# A nanobody at the helix and strand surface of a Hafnia alvei diguanylate cyclase

An arginine marks this site on the target, a diguanylate cyclase from Hafnia alvei, or possibly one domain of it. It lies on a β-strand beside a helix and offers a binder both its side chain and its backbone.

Target sequence: MIALDCDKLKTINDTLGHHMGDKAITLLGDAIQTSIRKSDYGIRLGGDEFCIILIDCDVERAFITIDLIKQKLKVIDTDAIVNFSYGCYQMKSGDTLSDA

Starting nanobody: QVQLVESGGGSVQAGGSLRLSCAASGNYGSLWAMGWFRQGPGKEREGVASIVPIDGRTYYTDSVKGRFTISQDNAKNTIYLQMNSLKPEDTAMYFCAGTSLFGRGYLEPEEYAYWGRGTQVTVSS

Backbone model:
């Protein structure tokens, strides 16, 4: 599981306007969507928070997915406004039953 | 928890117009996409139109392109479906739906978790 959070969204909103904050959230969501497989799940938790559930993956493949997200953002975030924080958690059998 | 309430259904003659509304309440900020789906007699539920509210992106099934328009009023947490040039084939129960998933299929019913009760649209020839 990867938990993601869009960094400094309030600063973007306050400095560049809510339109740019909405754009930052959209760009992160799009980068996630194009970086995960059909079997994986991308979930918006609320506001600027996201979750990725990688099926049949270990933590090392989670880091590959994060690197893909960063590479996608380099292409689509032309104003370089998107930064994110993340945490990677290896899920065990049974840990994810409530998430399905 | 998100609640969805549709309105605006009814009966019209072929060539006529209707506008559907779907008001969302509850945890609206967790939604990524909203859409309209329909189910005709003896048919499976199919996607009609969807929108990603944060940036206004829209998607349409081919049979409604140029005739139907999905739109939003974010101040009211509401989406709309303007249906023009209606055909008898458009007769169905229309459902509003929402999802927190980054859908690979924004018109795929299995990607949506929240559903309204539906509103009937009947188009007579």
């Amino acid at each position: 599981m990867i938990a993601l959070d869009c960094d400094k969204l309030k600063t973007i909103n306050d400095t560049l306007g809510h339109h740019m904050g909405d754009k930052a959230i959209t760009l992160l969501g799009d980068a996630i969507q194009t970086s995960i497989r059909k079997s994986d799940y991308g979930i918006r938790l609320g506001g600027d928070e996201f979750c990725i559930i990688l099926i049949d993956c270990d933590v090392e493949r989670a880091f590959i997915t994060i690197d893909l997200i960063k590479q996608k953002l380099k292409v689509i975030d032309t104003d370089a406004i998107v930064n994110f924080s993340y945490g990677c958690y290896q899920m065990k059998s049974g840990d994810t039953l409530s998430d399905a | 928890q998100v609640q969805l309430v549709e309105s605006g259904g009814g009966s019209v003659q072929a060539g006529g117009s209707l506008r559907l509304s779907c008001a969302a309440s509850g945890n609206y900020g967790s939604l990524w996409a909203m859409g309209w789906f329909r189910q005709g007699p003896g048919k499976e539920r199919e996607g009609v139109a969807s929108i990603v509210p944060i940036d206004g992106r829209t998607y349409y099934t081919d049979s409604v392109k140029g005739r139907f328009t999905i739109s939003q009023d974010n101040a009211k947490n509401t989406i709309y479906l303007q249906m023009n040039s209606l055909k008898p084939e458009d007769t169905a129960m229309y459902f509003c739906a929402g999802t927190s998933l980054f859908g690979r299929g924004y018109l795929e019913p299995e990607e949506y978790a929240y559903w309204g009760r539906g509103t009937q649209v009947t188009v007579s020839s």

All structures here are computed, as is every verdict on whether binding rises, falls or holds; nothing is measured. Numbering is sequential along each chain and follows no antibody scheme.

At the start, the binder's L31 and S100 hydrogen-bond with that arginine, R44, and its R57 forms a salt bridge with the target's D30. Swaps are always in the binder, and each mutant is made from the running best and compared with it.

## CDR2 and its neighbouring loops

The first mutant is I54L/D55F. In CDR2, I54 rests against D22 and I25 of the target helix, while D55 grazes its T26. Predicted binding is reduced. The mutant cannot be placed reliably on the target, so contacts offer no explanation.

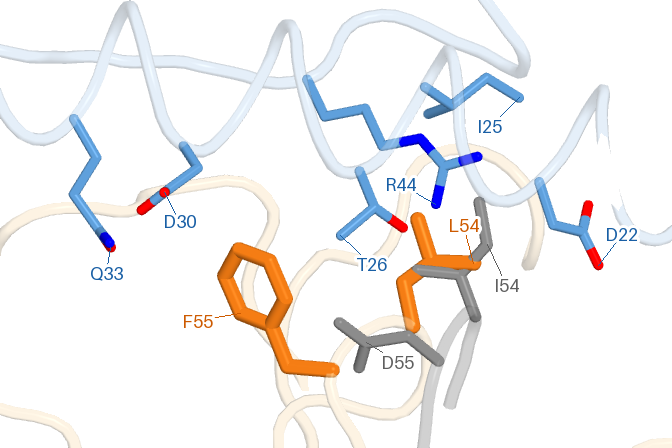
Close-up of I54L/D55F near target D22, I25 and T26, with old side chains gray, new ones orange and target residues blue. Dashes in these pictures mark polar contacts in a single prediction; a bond that most other predictions lack is treated as absent in the text.

D55Y/F102K changes D55 again, along with F102 of CDR3, which sits among the target's G29, I32, Q33, G42, I43 and F50 and pairs its backbone with G42. This mutant comes out behind in the prediction. Its placement is uncertain, but a lysine charge would plausibly be costly in that largely nonpolar pocket.

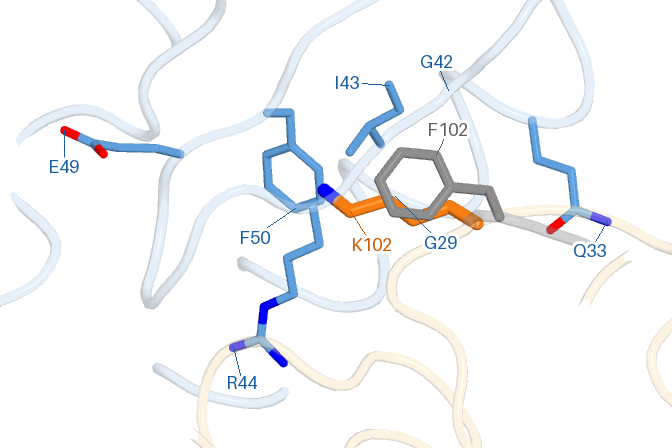
F102K, laid onto the earlier design's pose, with target G29, Q33, G42, I43 and F50.

G29S/V52R replaces a CDR1 glycine that skims the target's R44, G46 and G47, and a CDR2 valine with no lasting contact. Computed binding goes up, and this becomes the running best. The new S29 hydrogen-bonds to the target's R44 and G47, while R52 forms a salt bridge with its D30. An arginine can reach and complement that acid as valine cannot, though either swap may contribute.

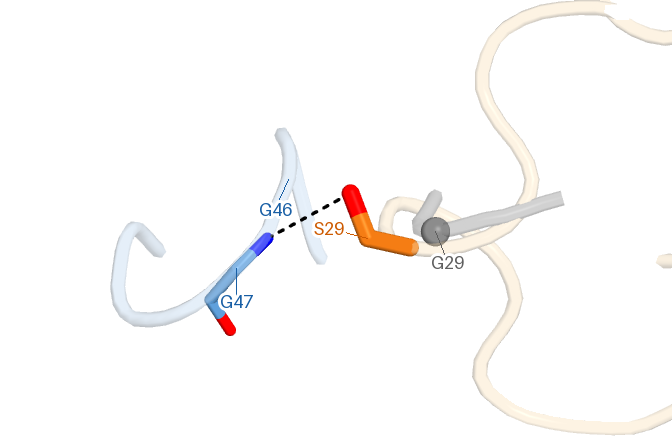
G29S beside target G46 and G47.

S29G/I54L removes the serine bonded to the target's R44 and G47 and alters the isoleucine against its D22 and I25. Predicted binding is essentially unchanged, so the running best stands. Leucine touches the same pair, and glycine keeps the backbone bond to R44 but loses those to G47. The G47 bonds therefore seem dispensable, which points tentatively to R52 for the preceding gain.

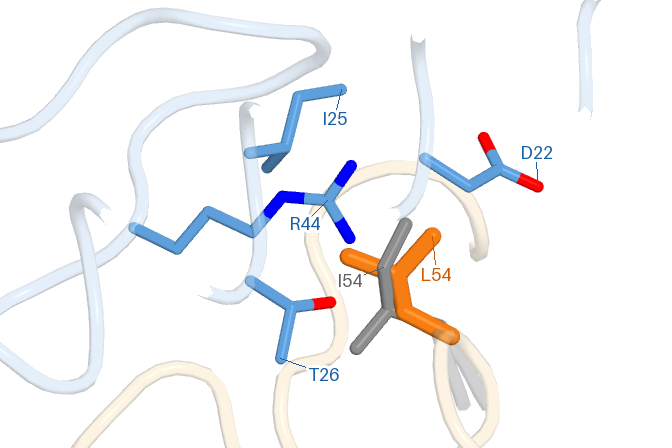
I54L with target D22, I25, T26 and R44.

## CDR3 and the pocket between helix and strand

F102Y/R104F alters the pocket phenylalanine and an arginine that lies against the target's K38 and bonds to its backbone. The predicted loss is large. No dependable model of the complex emerges; the pocket may not accommodate a hydroxyl, and phenylalanine at 104 cannot make a side-chain hydrogen bond.

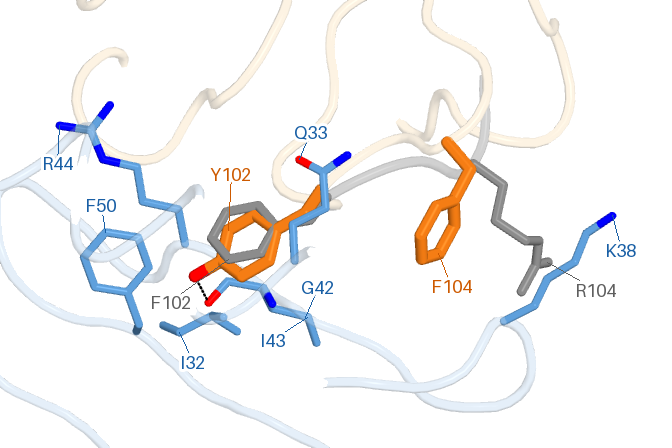
F102Y/R104F with target I32, Q33, K38, G42 and F50.

S30H/F102L changes the same phenylalanine and a CDR1 serine that brushes the target's R44, L45 and G46. The mutant is expected to be a stronger binder, and both swaps carry forward. H30 settles against the target's L45. L102 keeps the target's G29, I32, G42 and F50 as neighbours, along with the backbone bond to G42, while the binder's S29 loses its backbone pairing with G47. Leucine may fit the pocket more comfortably, or histidine may add useful surface.

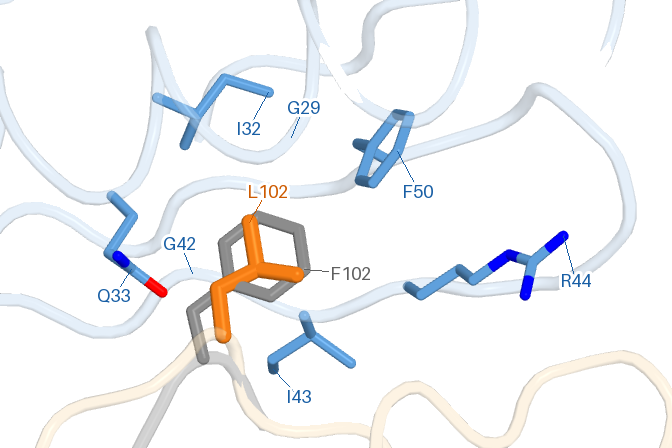
F102L among target G29, I32, G42, I43 and F50.

I54L/G103I changes the isoleucine against the target's D22 and I25 and a glycine whose backbone bonds to its Q33. Predicted binding is improved, giving a new running best. L54 now also reaches the target's R44, and the binder's W32 and L102 gain contact with the target's T26 and Q33, respectively. I103 only grazes Q33, which loses its hydrogen bonds from binder positions 103 and 106. Closer packing may outweigh those bonds, but I54L brought no gain alongside S29G and cannot take sole credit.

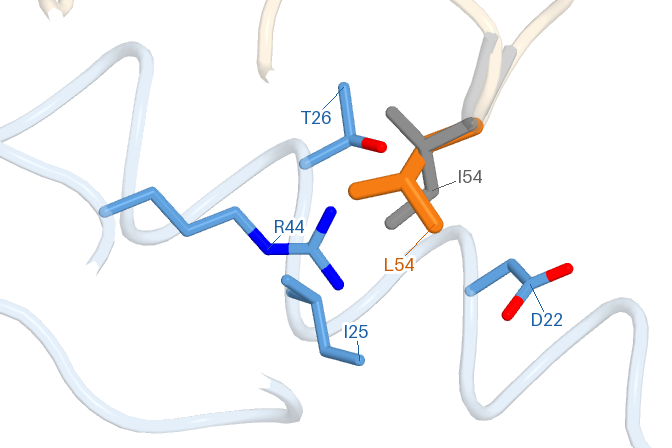
I54L with target D22, I25, T26 and R44.

## CDR1, CDR2 and the rim of the site

H30Y/D55L replaces residues resting on the target's L45 and T26, respectively. Computed binding goes down. Y30 spreads over the target's L45, G46 and G47 and L55 still meets T26, but the binder's L31 loses its backbone bond to R44. The larger ring may displace CDR1, or the aspartate may be missed.

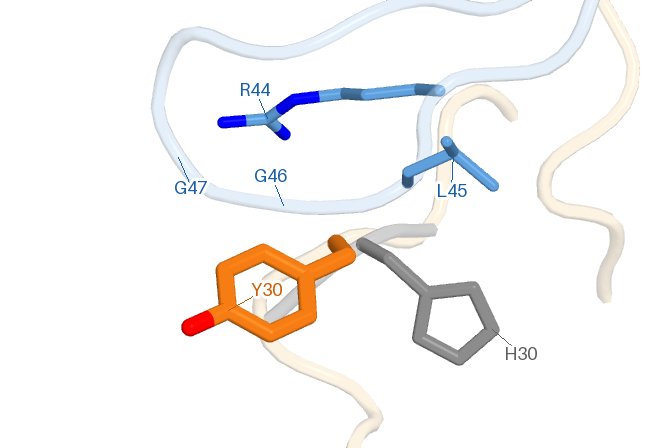
H30Y beside target R44, L45, G46 and G47.

H30E/R104E puts acids in place of the histidine on the target's L45 and the arginine that now touches its Q33 and K38 and bonds to the backbone of Q33 and I36. The prediction stays about level, and neither swap is kept. Both glutamates make only glancing contact; the binder's L101 leaves the target's I43, while S29 regains its pairing with G47. The original side chains appear replaceable, unless opposing effects cancel.

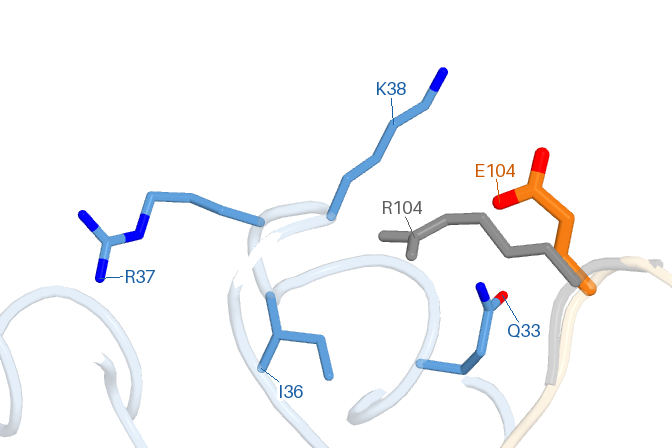
R104E with target Q33, I36, R37 and K38.

R52L/L54I removes the arginine paired with the target's D30 and alters the leucine against its D22, I25 and R44. This is expected to be a weaker binder. L52 finds no stable partner, and I54 trades I25 for T26. The binder's R57 takes over D30 and its I103 and Y106 bond to Q33, apparently without making up the difference.

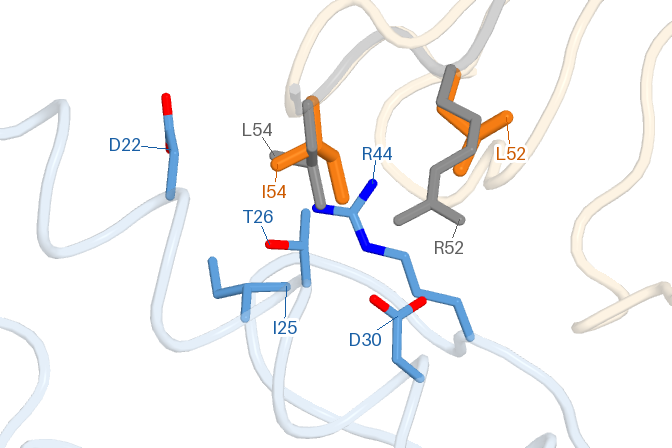
R52L/L54I with target D22, I25, T26, D30 and R44.

S29Y/L54V changes that leucine again, plus the serine whose backbone bonds to the target's R44. The result is a predicted loss. Y29 preserves the bond, whereas V54 keeps D22 and I25 but no longer reaches R44, suggesting that valine is too short.

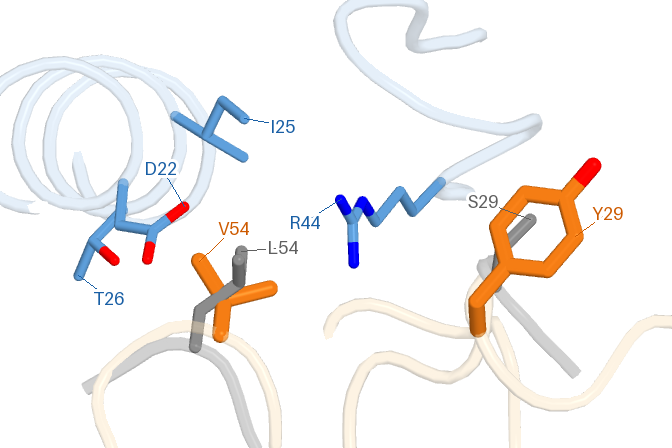
S29Y/L54V with target D22, I25, T26 and R44.

## The strand and helix contacts across the CDRs

L101H/R104Y replaces the leucine against the target's I43 and the arginine contacting its Q33, I36 and K38. The mutant falls behind in the prediction. Both new residues keep the same partners, so contacts do not explain this, although polar histidine may suit I43 less well than leucine.

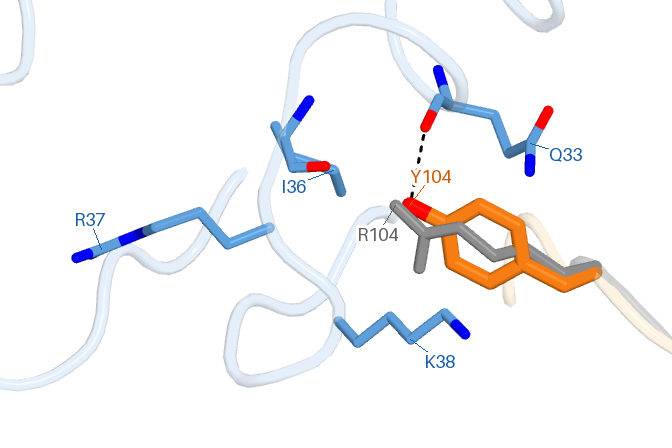
R104Y with target Q33, I36, R37 and K38.

D55Y/L102S changes the aspartate on the target's T26 and the leucine in the pocket. Computed binding drops sharply. The complex cannot be modelled with confidence, but a small polar serine would probably leave the hollow by the target's I32 and F50 unfilled.

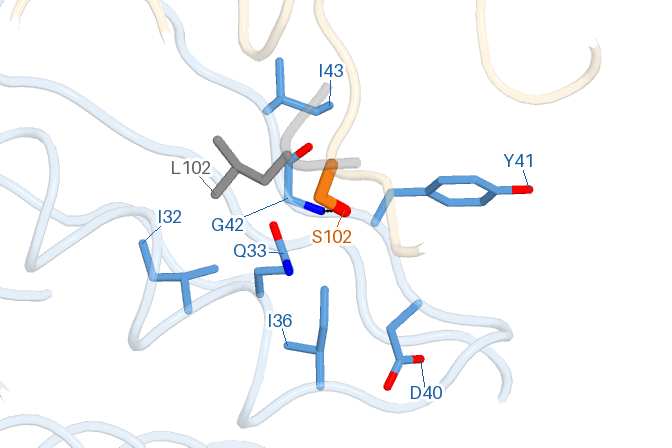
L102S with target I32, Q33, I36, G42 and I43.

S29Y/R52A alters the serine bonded to the target's R44 and the arginine bridged to its D30. Predicted binding is reduced. Y29 only brushes R44, and A52 has no lasting contact. The binder's H30 gains the target's G46, and R57 again steps in at D30, seemingly an inadequate substitute for R52.

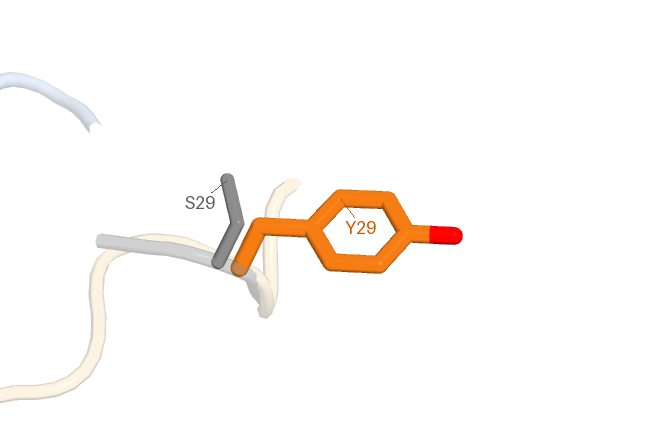
S29Y, with no target residue near enough to be drawn.

D55Y/L101I replaces the residues lying on the target's T26 and I43. A much weaker binder is expected. Y55 adds contact with the target's K23 and I103 bonds to Q33, but I101 only skims G42 and I43. Branching close to the backbone may spoil the fit at 101. Tyrosine at 55 is also suspect, since every mutant carrying it has a predicted loss.

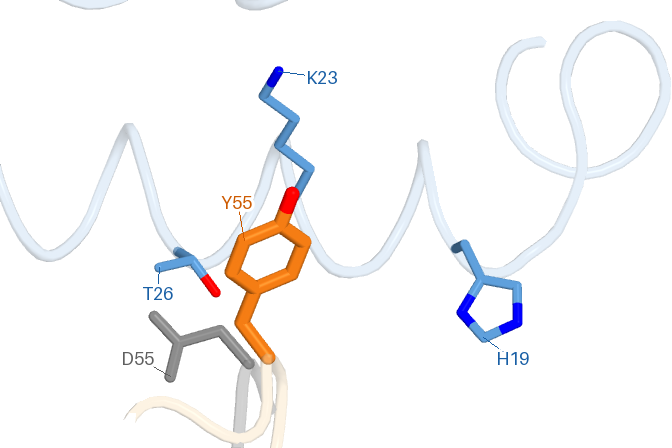
D55Y with target H19, K23 and T26.

S29Y/I103L changes the serine bonded to the target's R44 and an isoleucine in light contact with its Q33. Computed binding holds roughly steady, and the running best is retained. The new residues keep those contacts, though L101 slips off the target's I43. Tyrosine thus seems tolerable at 29, which shifts suspicion for the earlier predicted losses toward L54V and R52A.

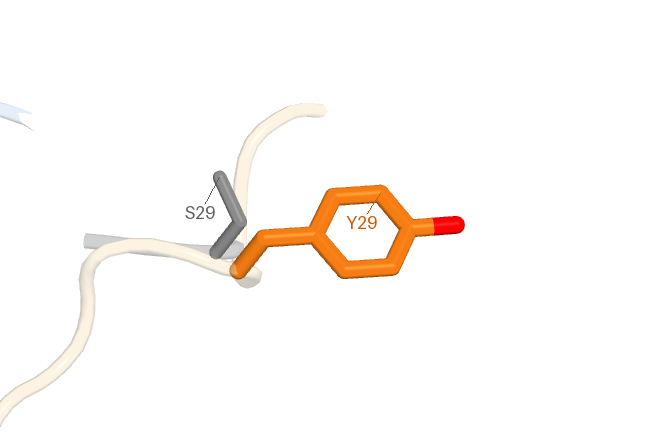
S29Y, shown without target residues because none lies close enough.

R52P/L102M replaces the partner of the target's D30 and the pocket leucine. The mutant comes out far behind in the prediction. No reliable placement is found. Proline removes the charge and may distort CDR2, so methionine cannot be judged separately.

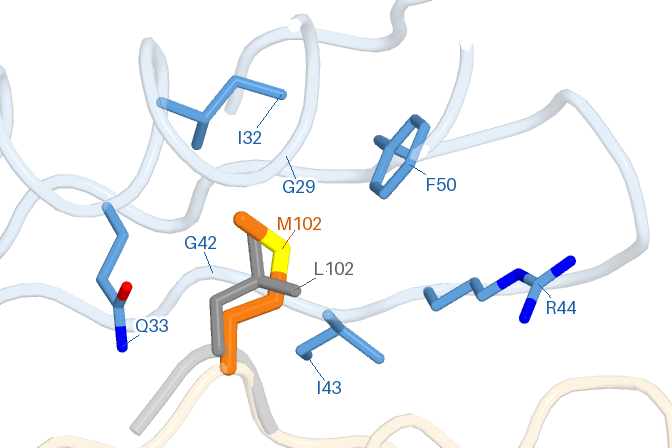
L102M among target G29, I32, Q33, G42 and F50.

S29D/L102F changes the serine bonded to the target's R44 and the leucine beside its I32 and F50. Predicted binding is greatly reduced. F102 extends to the target's I43 and R44, but binder positions 29 and 31 lose their bonds to R44, L54 parts from it, and W32 leaves the target's F50. The ring may crowd its neighbours, although earlier designs accommodated it and aspartate may instead unsettle CDR1.

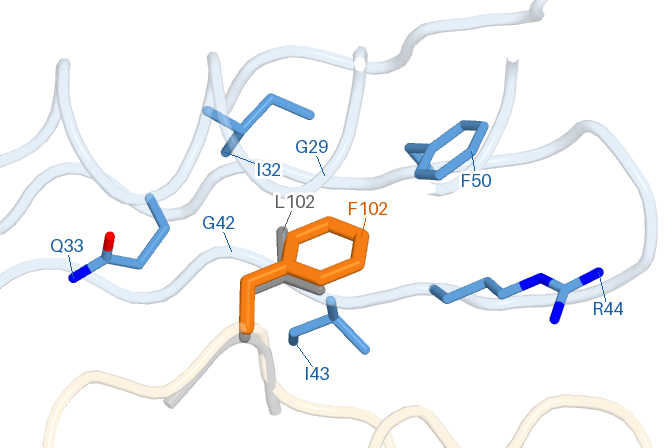
L102F among target G29, I32, G42, I43, R44 and F50.

S100T/L102I alters the residues whose backbones pair with the target's R44 and G42. Computed binding goes down. Both pairings survive, I102 adds the target's I43, and H30 gains its G46, so the contacts give no clear cause. Both new side chains branch near the backbone and might strain the loop.

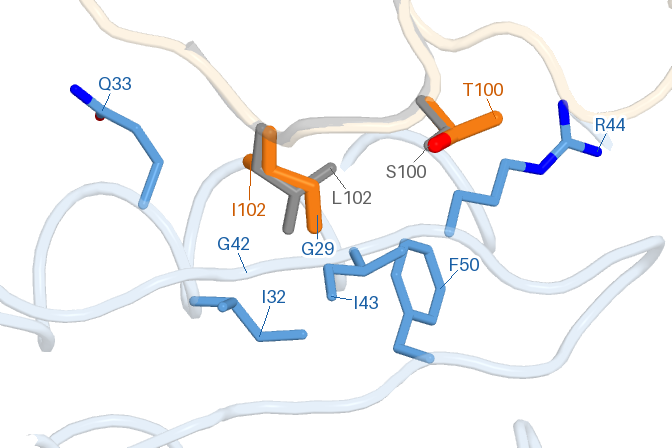
S100T/L102I with target G29, I32, G42, R44 and F50.

## What the target wants from a binder

The overall best is G29S/S30H/V52R/I54L/F102L/G103I relative to the start. It is predicted to bind far more strongly than the starting nanobody, with an interface modelled at moderate confidence.

Final nanobody: QVQLVESGGGSVQAGGSLRLSCAASGNYSHLWAMGWFRQGPGKEREGVASIRPLDGRTYYTDSVKGRFTISQDNAKNTIYLQMNSLKPEDTAMYFCAGTSLLIRGYLEPEEYAYWGRGTQVTVSS

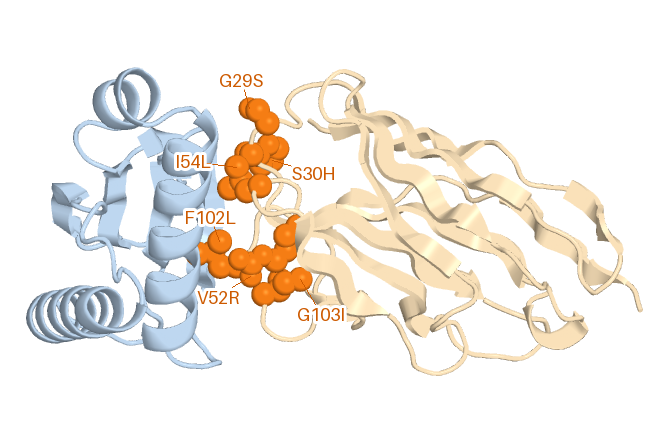
The whole final complex, with the target pale blue, the binder pale orange and side chains that differ from the start as orange spheres.

The predictions favor a binder that holds the target strand through backbone hydrogen bonds, from positions 29, 31 and 100 to R44 and from 102 to G42. They favor leucine at 102 in the pocket by the target's I32 and F50, leucine at 101 against I43, and leucine at 54 spanning D22, I25 and R44. Arginine at 52 appears to be the preferred partner for the target's D30, while the binder's W32 and D55 cover T26. Side chains at binder positions 29, 30, 103 and 104 seem to allow some variation.

The predictions argue against polar or charged residues at 102, loss of the arginine at 52, bulky replacements for D55, β-branched residues at 100 to 102, and changes that pull CDR1 away from the target's R44. Additional contacts often accompany a predicted loss, so they are a poor guide alone. Because the swaps come in pairs, each single-position preference remains an inference.